# Antibody Fv Design Against a YlxR Domain Protein

The target was the YlxR domain-containing protein from Nitratifractor.

Target sequence: MPVKKYPIRMCIACRNREPQHTLIRIQFESGQVMPYRGFGRSSYICRSCSQDSKRIKQLSKRFRIQEDVLVKLLKECTTDG

Starting Fv, with heavy and light chains each numbered sequentially: VH: QVQLVQSGAEVKKPGSSVKVSCKASGGTSSYNEFSWVRQAPGQGLEWMGWIISVDGMDNYAQKFQGRVIITADESSNTAYMELNSLKSEDTAVYYCAKNLYDEDDDTYDYPGGAFYIWGQGTMVTVSS VL: DIVLTQTPLSLPVSLGDQASISCRSSQSLDYSYEPDFLHWYLQKPGQSPKLLIYKVSERDSGVPDRFSGSGSGTDFTLKISRVEAEDLGVYFCSQVGLTPEVTFGAGTKLELK

Folding the sequences together gives this model.
Amino acid sequence: MPVKKYPIRMCIACRNREPQHTLIRIQFESGQVMPYRGFGRSSYICRSCSQDSKRIKQLSKRFRIQEDVLVKLLKECTTDG
Amino acid sequence: QVQLVQSGAEVKKPGSSVKVSCKASGGTSSYNEFSWVRQAPGQGLEWMGWIISVDGMDNYAQKFQGRVIITADESSNTAYMELNSLKSEDTAVYYCAKNLYDEDDDTYDYPGGAFYIWGQGTMVTVSS
Amino acid sequence: DIVLTQTPLSLPVSLGDQASISCRSSQSLDYSYEPDFLHWYLQKPGQSPKLLIYKVSERDSGVPDRFSGSGSGTDFTLKISRVEAEDLGVYFCSQVGLTPEVTFGAGTKLELK
Repeated sequence: MPVKKYPIRMCIACRNREPQHTLIRIQFESGQVMPYRGFGRSSYICRSCSQDSKRIKQLSKRFRIQEDVLVKLLKECTTDG
Repeated sequence: QVQLVQSGAEVKKPGSSVKVSCKASGGTSSYNEFSWVRQAPGQGLEWMGWIISVDGMDNYAQKFQGRVIITADESSNTAYMELNSLKSEDTAVYYCAKNLYDEDDDTYDYPGGAFYIWGQGTMVTVSS
Repeated sequence: DIVLTQTPLSLPVSLGDQASISCRSSQSLDYSYEPDFLHWYLQKPGQSPKLLIYKVSERDSGVPDRFSGSGSGTDFTLKISRVEAEDLGVYFCSQVGLTPEVTFGAGTKLELK
């Protein structure tokens, strides 16, 4: 039987590693966080961290955006694919 | 070149707490991560946890969850490790360390646990 | 929990000998297309540990080329082609798996016969 290997990526918050498709994929352009645009460098946040208020507060400081803006951005990334 | 300088040795009684400091100097990165690793006399190395100073993101080894608190002060580039409810088996040298990382690798080729800079160590002795 | 088993625990050598140190993990460390989660340190007497090799085979800055690392899956090896006096001390392997927890091997003491 062939074994399927999925790319494993790290959540930049908790640093747990998961298959790429289970993670929220984001990108930075000129220092600003944005949804992944389909090519280029990306970073990943796991669903668990995206729903954890402590982790969201920490990430909003790292990304220099407000918490509600970050929450909205991450929701858009999970629904648009 | 980054250097890590830790606070001095401490002698503590069982049941008390200790707080060790680790000051980073010389680096230019805004992404400062500090890890804490301890070594009991004649024993191996034991990872305790890490913190990222800019946002306070932290993680703890399960063994120390609930007893260790790692904090950081971004303005002074200093991290702290506080270990509570000390027991004699907590007698050890406590090290802070900085992890190697690769900012250009979007495929996550980050070598976690690659501690390339270590503090000088802080001896904590727990005795009655 | 990933356990790293180092062998031997003590390795007596003469200066100029080749030395080989094994680190075996209880689980495969091959999580991607690249080997990347096993590292080696040297702790000289009275000193803090120092990084030697990261990502299985990459030498840290200033580490002489007589040190080489290799391996994959569960079996990893550090080799020293010609032992010098400055190489004496305790060698540790370390790893990170799918969680951020770091574990270390128990150490291998490289000492003179």

All structures were computed, and every binding outcome was judged from those predicted interfaces rather than measured.

## Design 1

The replacement heavy E103Y changed a CDR-H3 glutamate that had no steady contact with the target. Predicted binding was essentially preserved, so the starting design remained the running best. The tyrosine packed against target M10 and I12 and hydrogen-bonded to target R15, while heavy Y101 and D105 also gained contacts. Why these additions brought no benefit was unclear.

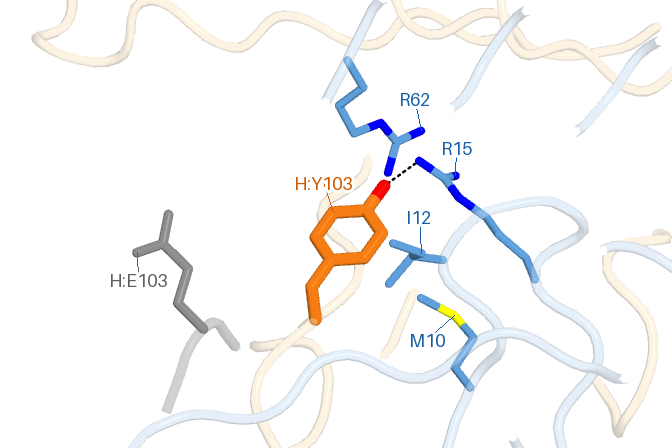
Heavy E103Y near target M10, I12, R15 and R62, with the old side chain gray, the new one orange and the target's residues blue. Here and below, any dashes link polar atoms that lie close in one sampled model; the description keeps to bonds found in a majority of the models.

## Design 2

Heavy E33W replaced the CDR-H1 glutamate that formed a salt bridge with target R15. When introduced, it impaired predicted binding and was discarded. No reliable pose emerged. Tryptophan is bulky and uncharged, so the loss of the ion pair, crowding, or both could have been responsible.

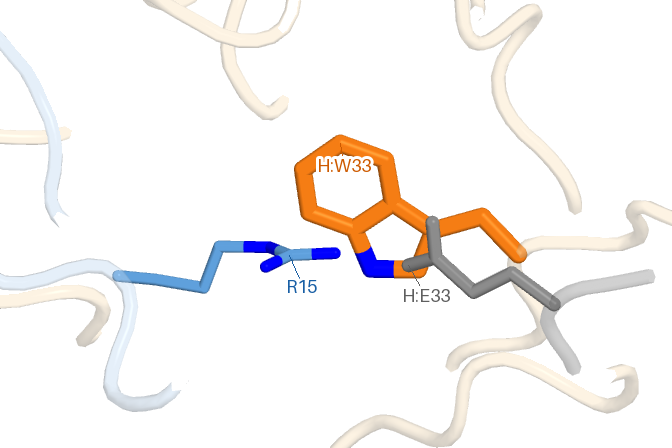
Heavy E33W beside target R15.

## Design 3

Heavy E103Y + P111D altered two CDR-H3 residues, neither in steady contact with the target. The pair counted as a loss for predicted binding and was dropped. Neither new side chain settled against the target, although heavy Y101 gained packing on target R15 and light L98 on target R17. Because E103Y alone had been neutral, suspicion fell on P111D.

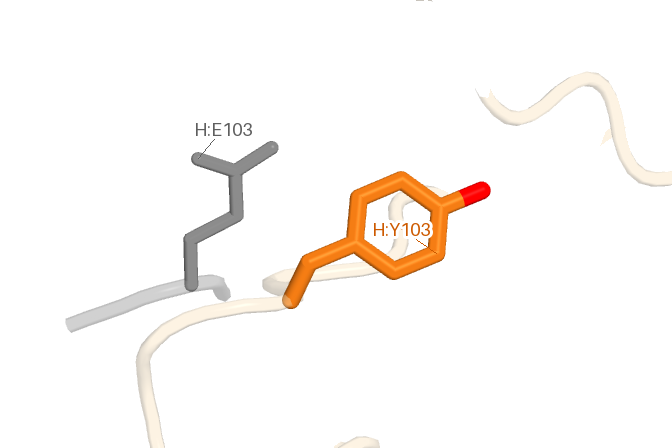
Heavy E103Y, with no target residue close enough to be drawn.

## Design 4

Heavy T107G removed a CDR-H3 side chain that only grazed target R9. It greatly strengthened predicted binding and became the running best.

The glycine itself merely brushed target R41 and S42. The gains lay elsewhere: heavy D58 added a salt bridge to target R55 and a hydrogen bond to target Q58, and light Y33 packed against target K5. Glycine permits backbone angles that branched threonine disfavors, so a relaxed loop may have let the whole Fv seat better.

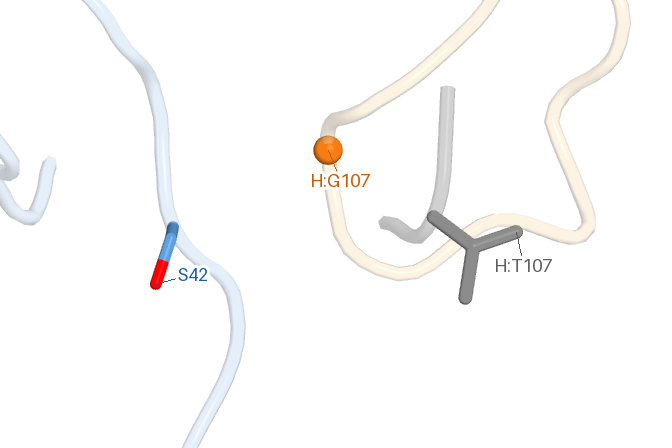
Heavy T107G near target S42.

## Design 5

Heavy P111D was next made alone, at a proline that still had no steady target contact. Predicted engagement was severely impaired, and the replacement was rejected. The aspartate found no partner. Heavy W50 and Y101 gained packing, but heavy D58 lost its two new interactions and heavy N59 lost a hydrogen bond to the backbone of target C14. An unpaired charge or an altered loop shape may have shifted the fit as far away as CDR-H2.

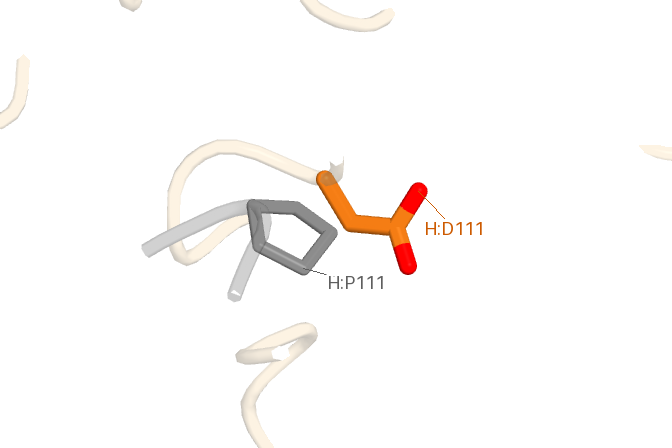
Heavy P111D, with no target residue within drawing range.

## Design 6

Light D30T + F37Y changed two CDR-L1 residues: D30 lightly touched target K5, and F37 packed against target R17. Together they impaired predicted binding and were not kept. T30 made no steady contact, while Y37 still lay against R17. Heavy Y108 and light S32 gained contacts. Losing a negative charge near a lysine or adding a hydroxyl beside R17 might have been costly, but the two effects could not be separated.

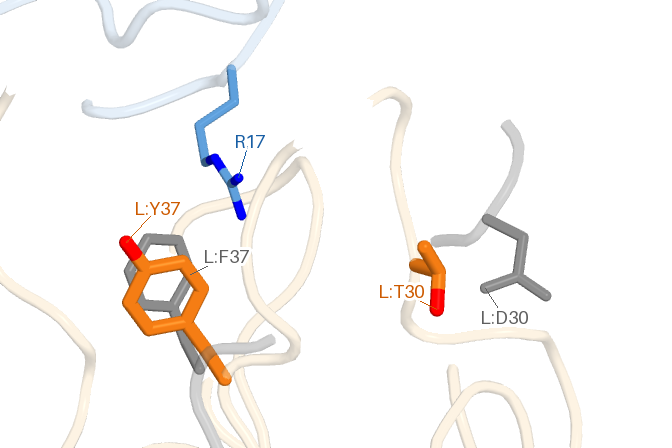
Light D30T + F37Y with target R17.

## Design 7

Light F37Y + P100I changed the ring lying against target R17 and the CDR-L3 proline packed against target R15 and N16. This amounted to a large loss in predicted binding, and the running best stood.

Y37 stayed on R17, while I100 packed on R15 and met N16 through a backbone hydrogen bond. Heavy Y108 moved from target R9 to R41 and S42, and heavy D55 lost its packing on target R62. The Fv had apparently shifted, though neither replacement could be singled out.

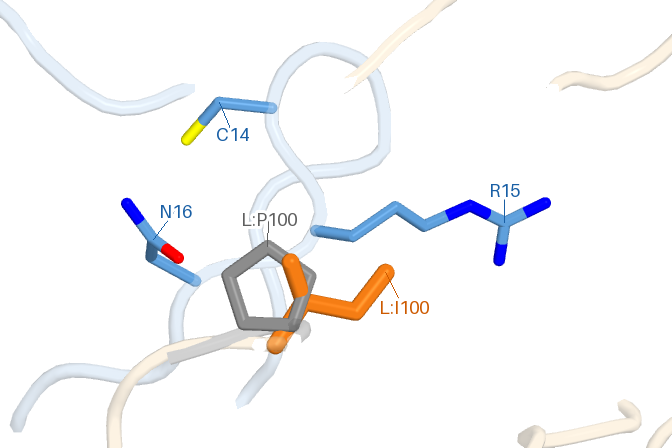
Light P100I beside target C14, R15 and N16.

## Design 8

In heavy D55L + G107L, the CDR-H2 aspartate had packed against target R62 and formed a salt bridge with it, while the glycine had skimmed target R41 and S42. The pair sharply weakened predicted binding and was discarded. No dependable pose was found. One leucine removed a charge partner and the other restricted the loop's backbone, so either was a plausible cause.

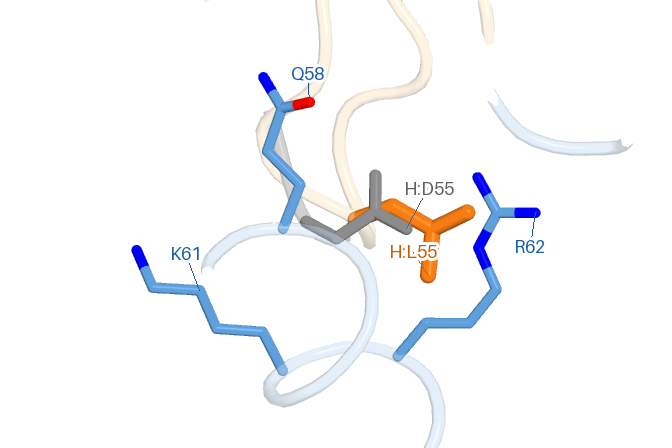
Heavy D55L, overlaid on the running best's pose, near target Q58, K61 and R62.

## Design 9

Heavy D55E + Y108K lengthened the acidic partner of target R62 and replaced a CDR-H3 tyrosine packed against target R9. With both in place, predicted engagement fell steeply, and neither was retained. The complex had no trustworthy pose. Glutamate kept the charge but may have reached too far, while lysine may have been repelled by the nearby arginines.

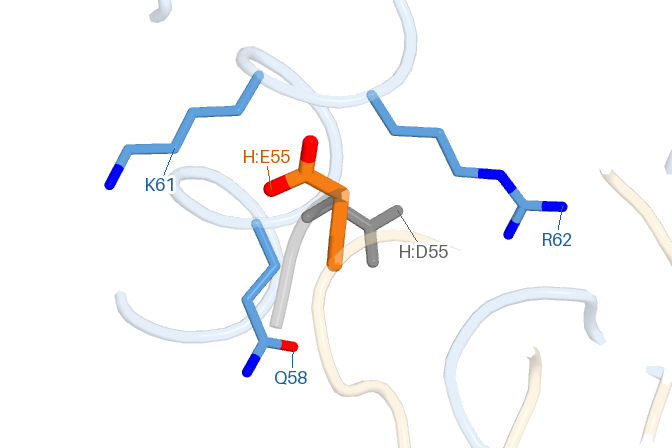
Heavy D55E near target Q58, K61 and R62.

## Design 10

Heavy M57A shortened a CDR-H2 methionine that packed against target A13, R55, Q58 and L59. Once introduced, it impaired predicted binding and was set aside. Alanine made only glancing contacts. Heavy E33 gained packing on target R15, but heavy D58 lost its salt bridge to target R55 and hydrogen bond to target Q58, and heavy N59 lost its bond to target C14. The long nonpolar side chain probably anchored the loop and positioned its polar neighbors.

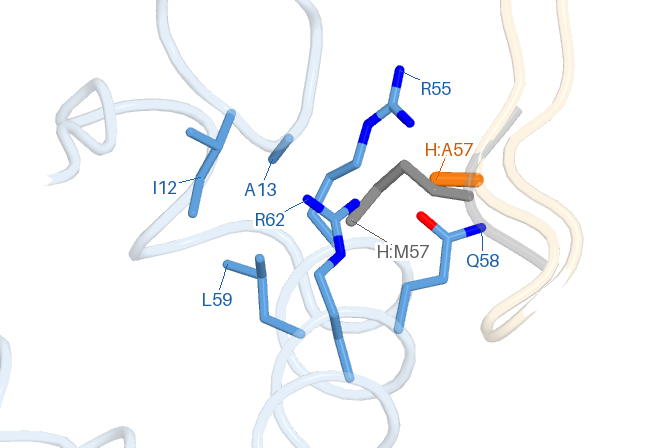
Heavy M57A among target I12, A13, R55, Q58, L59 and R62.

## Design 11

Heavy I52D put an acid in place of a CDR-H2 isoleucine in marginal contact with target R15 and R62. It rated as neutral for predicted binding, leaving the running best in place. The aspartate did form a salt bridge with R62. That arginine already paired with heavy D55, however, and a second acid may only have repaid the cost of shedding its bound water.

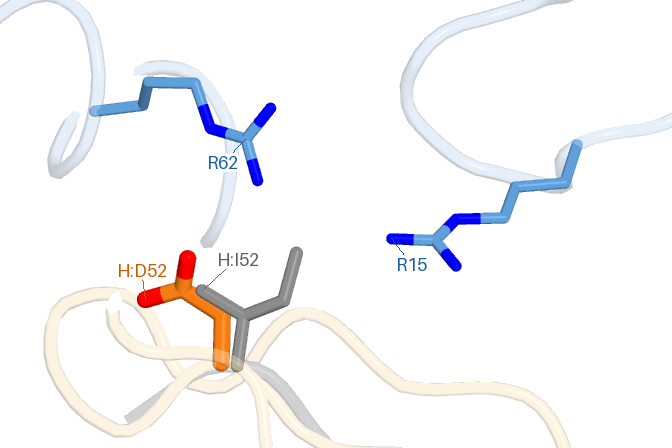
Heavy I52D with target R15 and R62.

## Design 12

Heavy Y108V exchanged the tyrosine packed against target R9 for a small, branched residue. It left predicted binding about the same and was not adopted. Valine packed against target S42 instead, and light Y33 lost its packing on target K5. The aromatic ring therefore seemed dispensable.

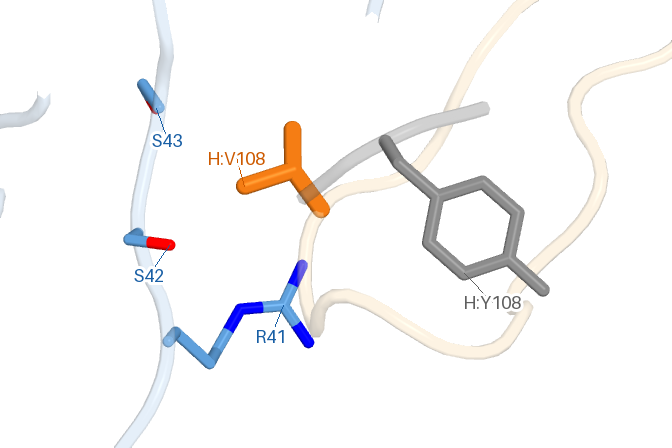
Heavy Y108V near target R41, S42 and S43.

## Design 13

Light G97T added a side chain to a CDR-L3 glycine that barely reached target R17. Predicted engagement was strongly impaired, so the glycine stayed. Threonine made a backbone hydrogen bond to R17, but light L98 lost its packing on that arginine and heavy Y110 lost its packing on target M10. The added bulk probably disturbed a close fit between the two CDR3 loops and the target.

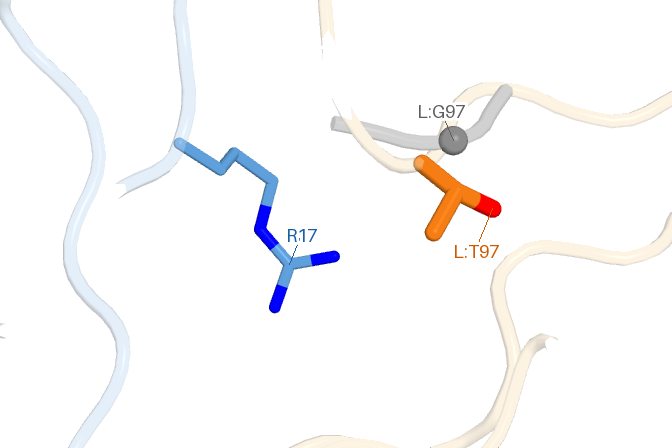
Light G97T beside target R17.

## Design 14

Heavy E33Q + E103Y changed the salt-bridge partner of target R15 and a glutamate that now grazed target R41. Introduced together, they badly impaired predicted binding and were rejected. No credible pose resulted. Glutamine is close to glutamate in size but uncharged, so this result and E33W both suggested a need for the charge. E103Y had been neutral only in the starting design, however, and could have contributed here.

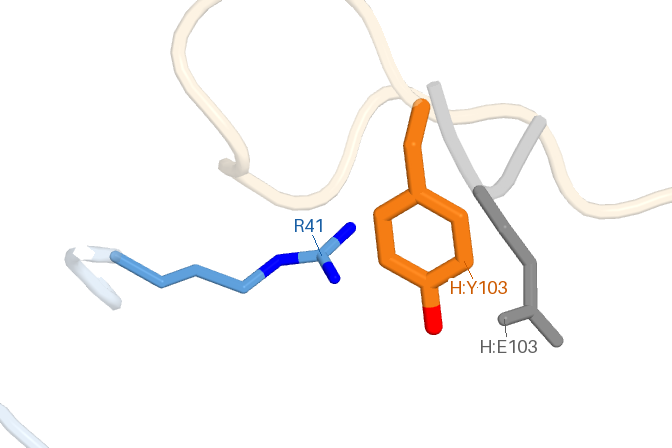
Heavy E103Y, overlaid on the running best's pose, near target R41.

## Design 15

Heavy D55N + Y108I neutralized the aspartate paired with target R62 and replaced the tyrosine resting on target R9. The combination was a major loss for predicted binding and was dropped. Again, no pose could be trusted. Since the similar valine had been tolerated at heavy position 108, the missing charge at 55 was the likelier cause, although D55N was not tested alone.

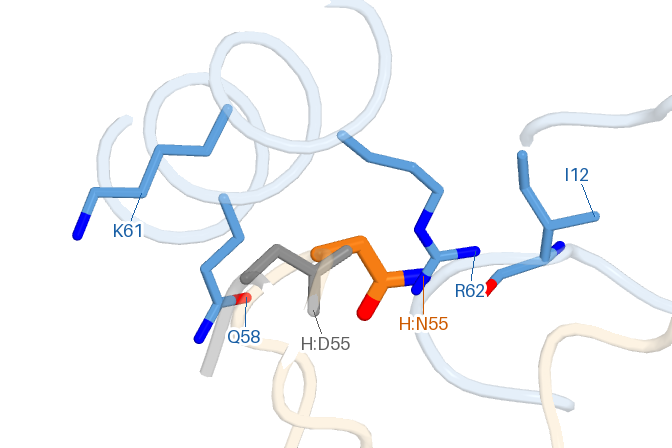
Heavy D55N, overlaid on the running best's pose, near target I12, Q58, K61 and R62.

## Design 16

Heavy S30D + I52T changed a CDR-H1 serine with no steady target contact and the isoleucine that brushed target R15 and R62. The pair strengthened predicted binding and joined T107G in the new running best.

T52 hydrogen-bonded to R62, and heavy M57 gained packing on the same arginine. D30 made no steady contact. Threonine may have offered R62 a polar partner without a second acid crowding D55, while D30 may have attracted the basic target from a distance. Their shares of the gain were unknown.

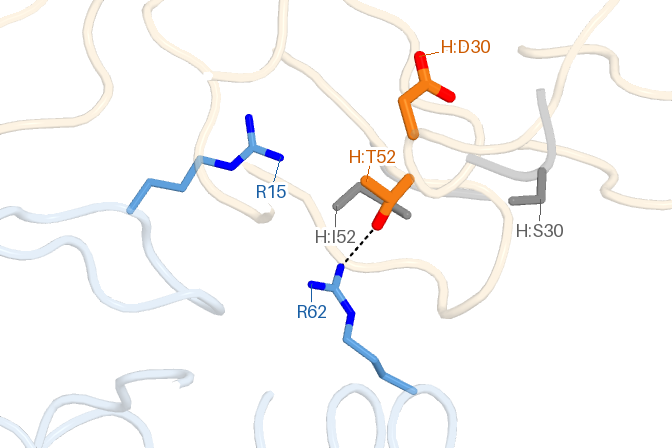
Heavy S30D + I52T with target R15 and R62.

## Design 17

Heavy D109W + P111W placed two tryptophans in CDR-H3, where D109 grazed target S42 and P111 now packed against target M10 and R15. Predicted engagement was roughly preserved, and the running best was unchanged.

W109 packed on target R41 and formed a backbone hydrogen bond with S42. W111 kept the proline's packing partners and added a backbone hydrogen bond to target R17. Heavy D106 and Y108 also gained hydrogen bonds, but light E34 lost its salt bridge to target R9, perhaps offsetting the gains. Proline was apparently not essential at 111 in this setting, although aspartate had fared poorly there.

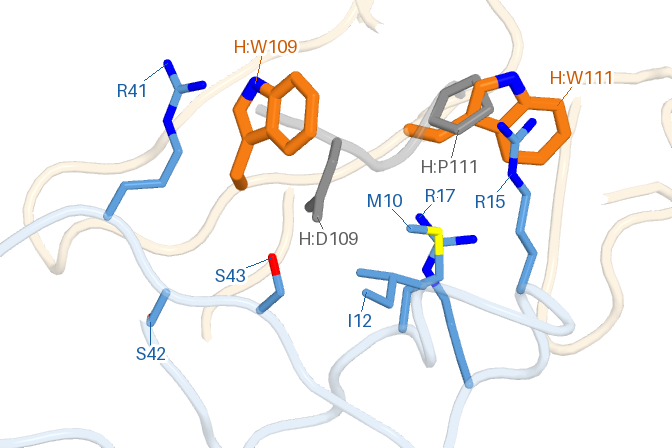
Heavy D109W + P111W near target M10, R15, R17, R41 and S42.

## What the Target Favored

The best design overall was Design 16, carrying heavy S30D + I52T + T107G. Its predicted binding was far better than the start's, and its interface was modelled with moderate confidence.

Final sequences: VH: QVQLVQSGAEVKKPGSSVKVSCKASGGTSDYNEFSWVRQAPGQGLEWMGWITSVDGMDNYAQKFQGRVIITADESSNTAYMELNSLKSEDTAVYYCAKNLYDEDDDGYDYPGGAFYIWGQGTMVTVSS VL: DIVLTQTPLSLPVSLGDQASISCRSSQSLDYSYEPDFLHWYLQKPGQSPKLLIYKVSERDSGVPDRFSGSGSGTDFTLKISRVEAEDLGVYFCSQVGLTPEVTFGAGTKLELK

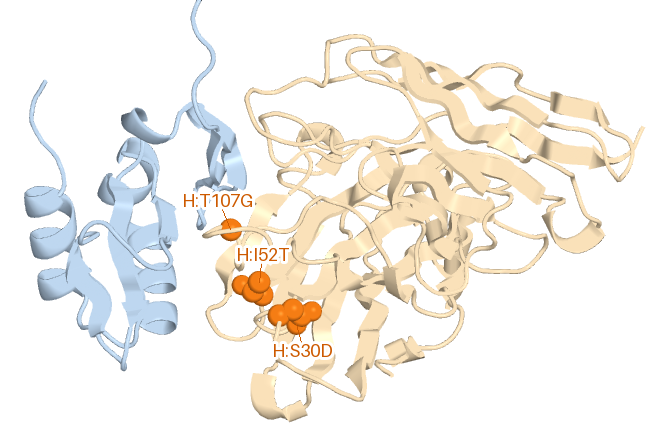
The final complex, with the target pale blue, the binder pale orange and the side chains that differ from the start as orange spheres.

The predictions favored acids placed against this basic surface: heavy E33 at target R15, heavy D55 at target R62, and heavy D58 at target K54 and R55. Heavy D106 and light E34 paired with target R9. Every design that changed E33 or D55 lost its reliable pose, although D55 was only changed alongside another residue.

Around those charges, the models favored a long nonpolar side chain at heavy 57, against target A13 and L59, and a small polar one at heavy 52, as introduced with D30. Heavy W50 covered target R15, light F37 and L98 covered R17, and light P100 lay against R15 and N16. Glycine was preferred to threonine at both heavy 107 and light 97, while heavy 108 accepted tyrosine or valine.

The predictions argued against removing the paired acids, shortening heavy M57, enlarging either glycine, placing aspartate at heavy 111, or using light F37Y in the combinations tried. Extra aromatic contacts in CDR-H3 brought no predicted benefit, and the largest gain came from removing a side chain.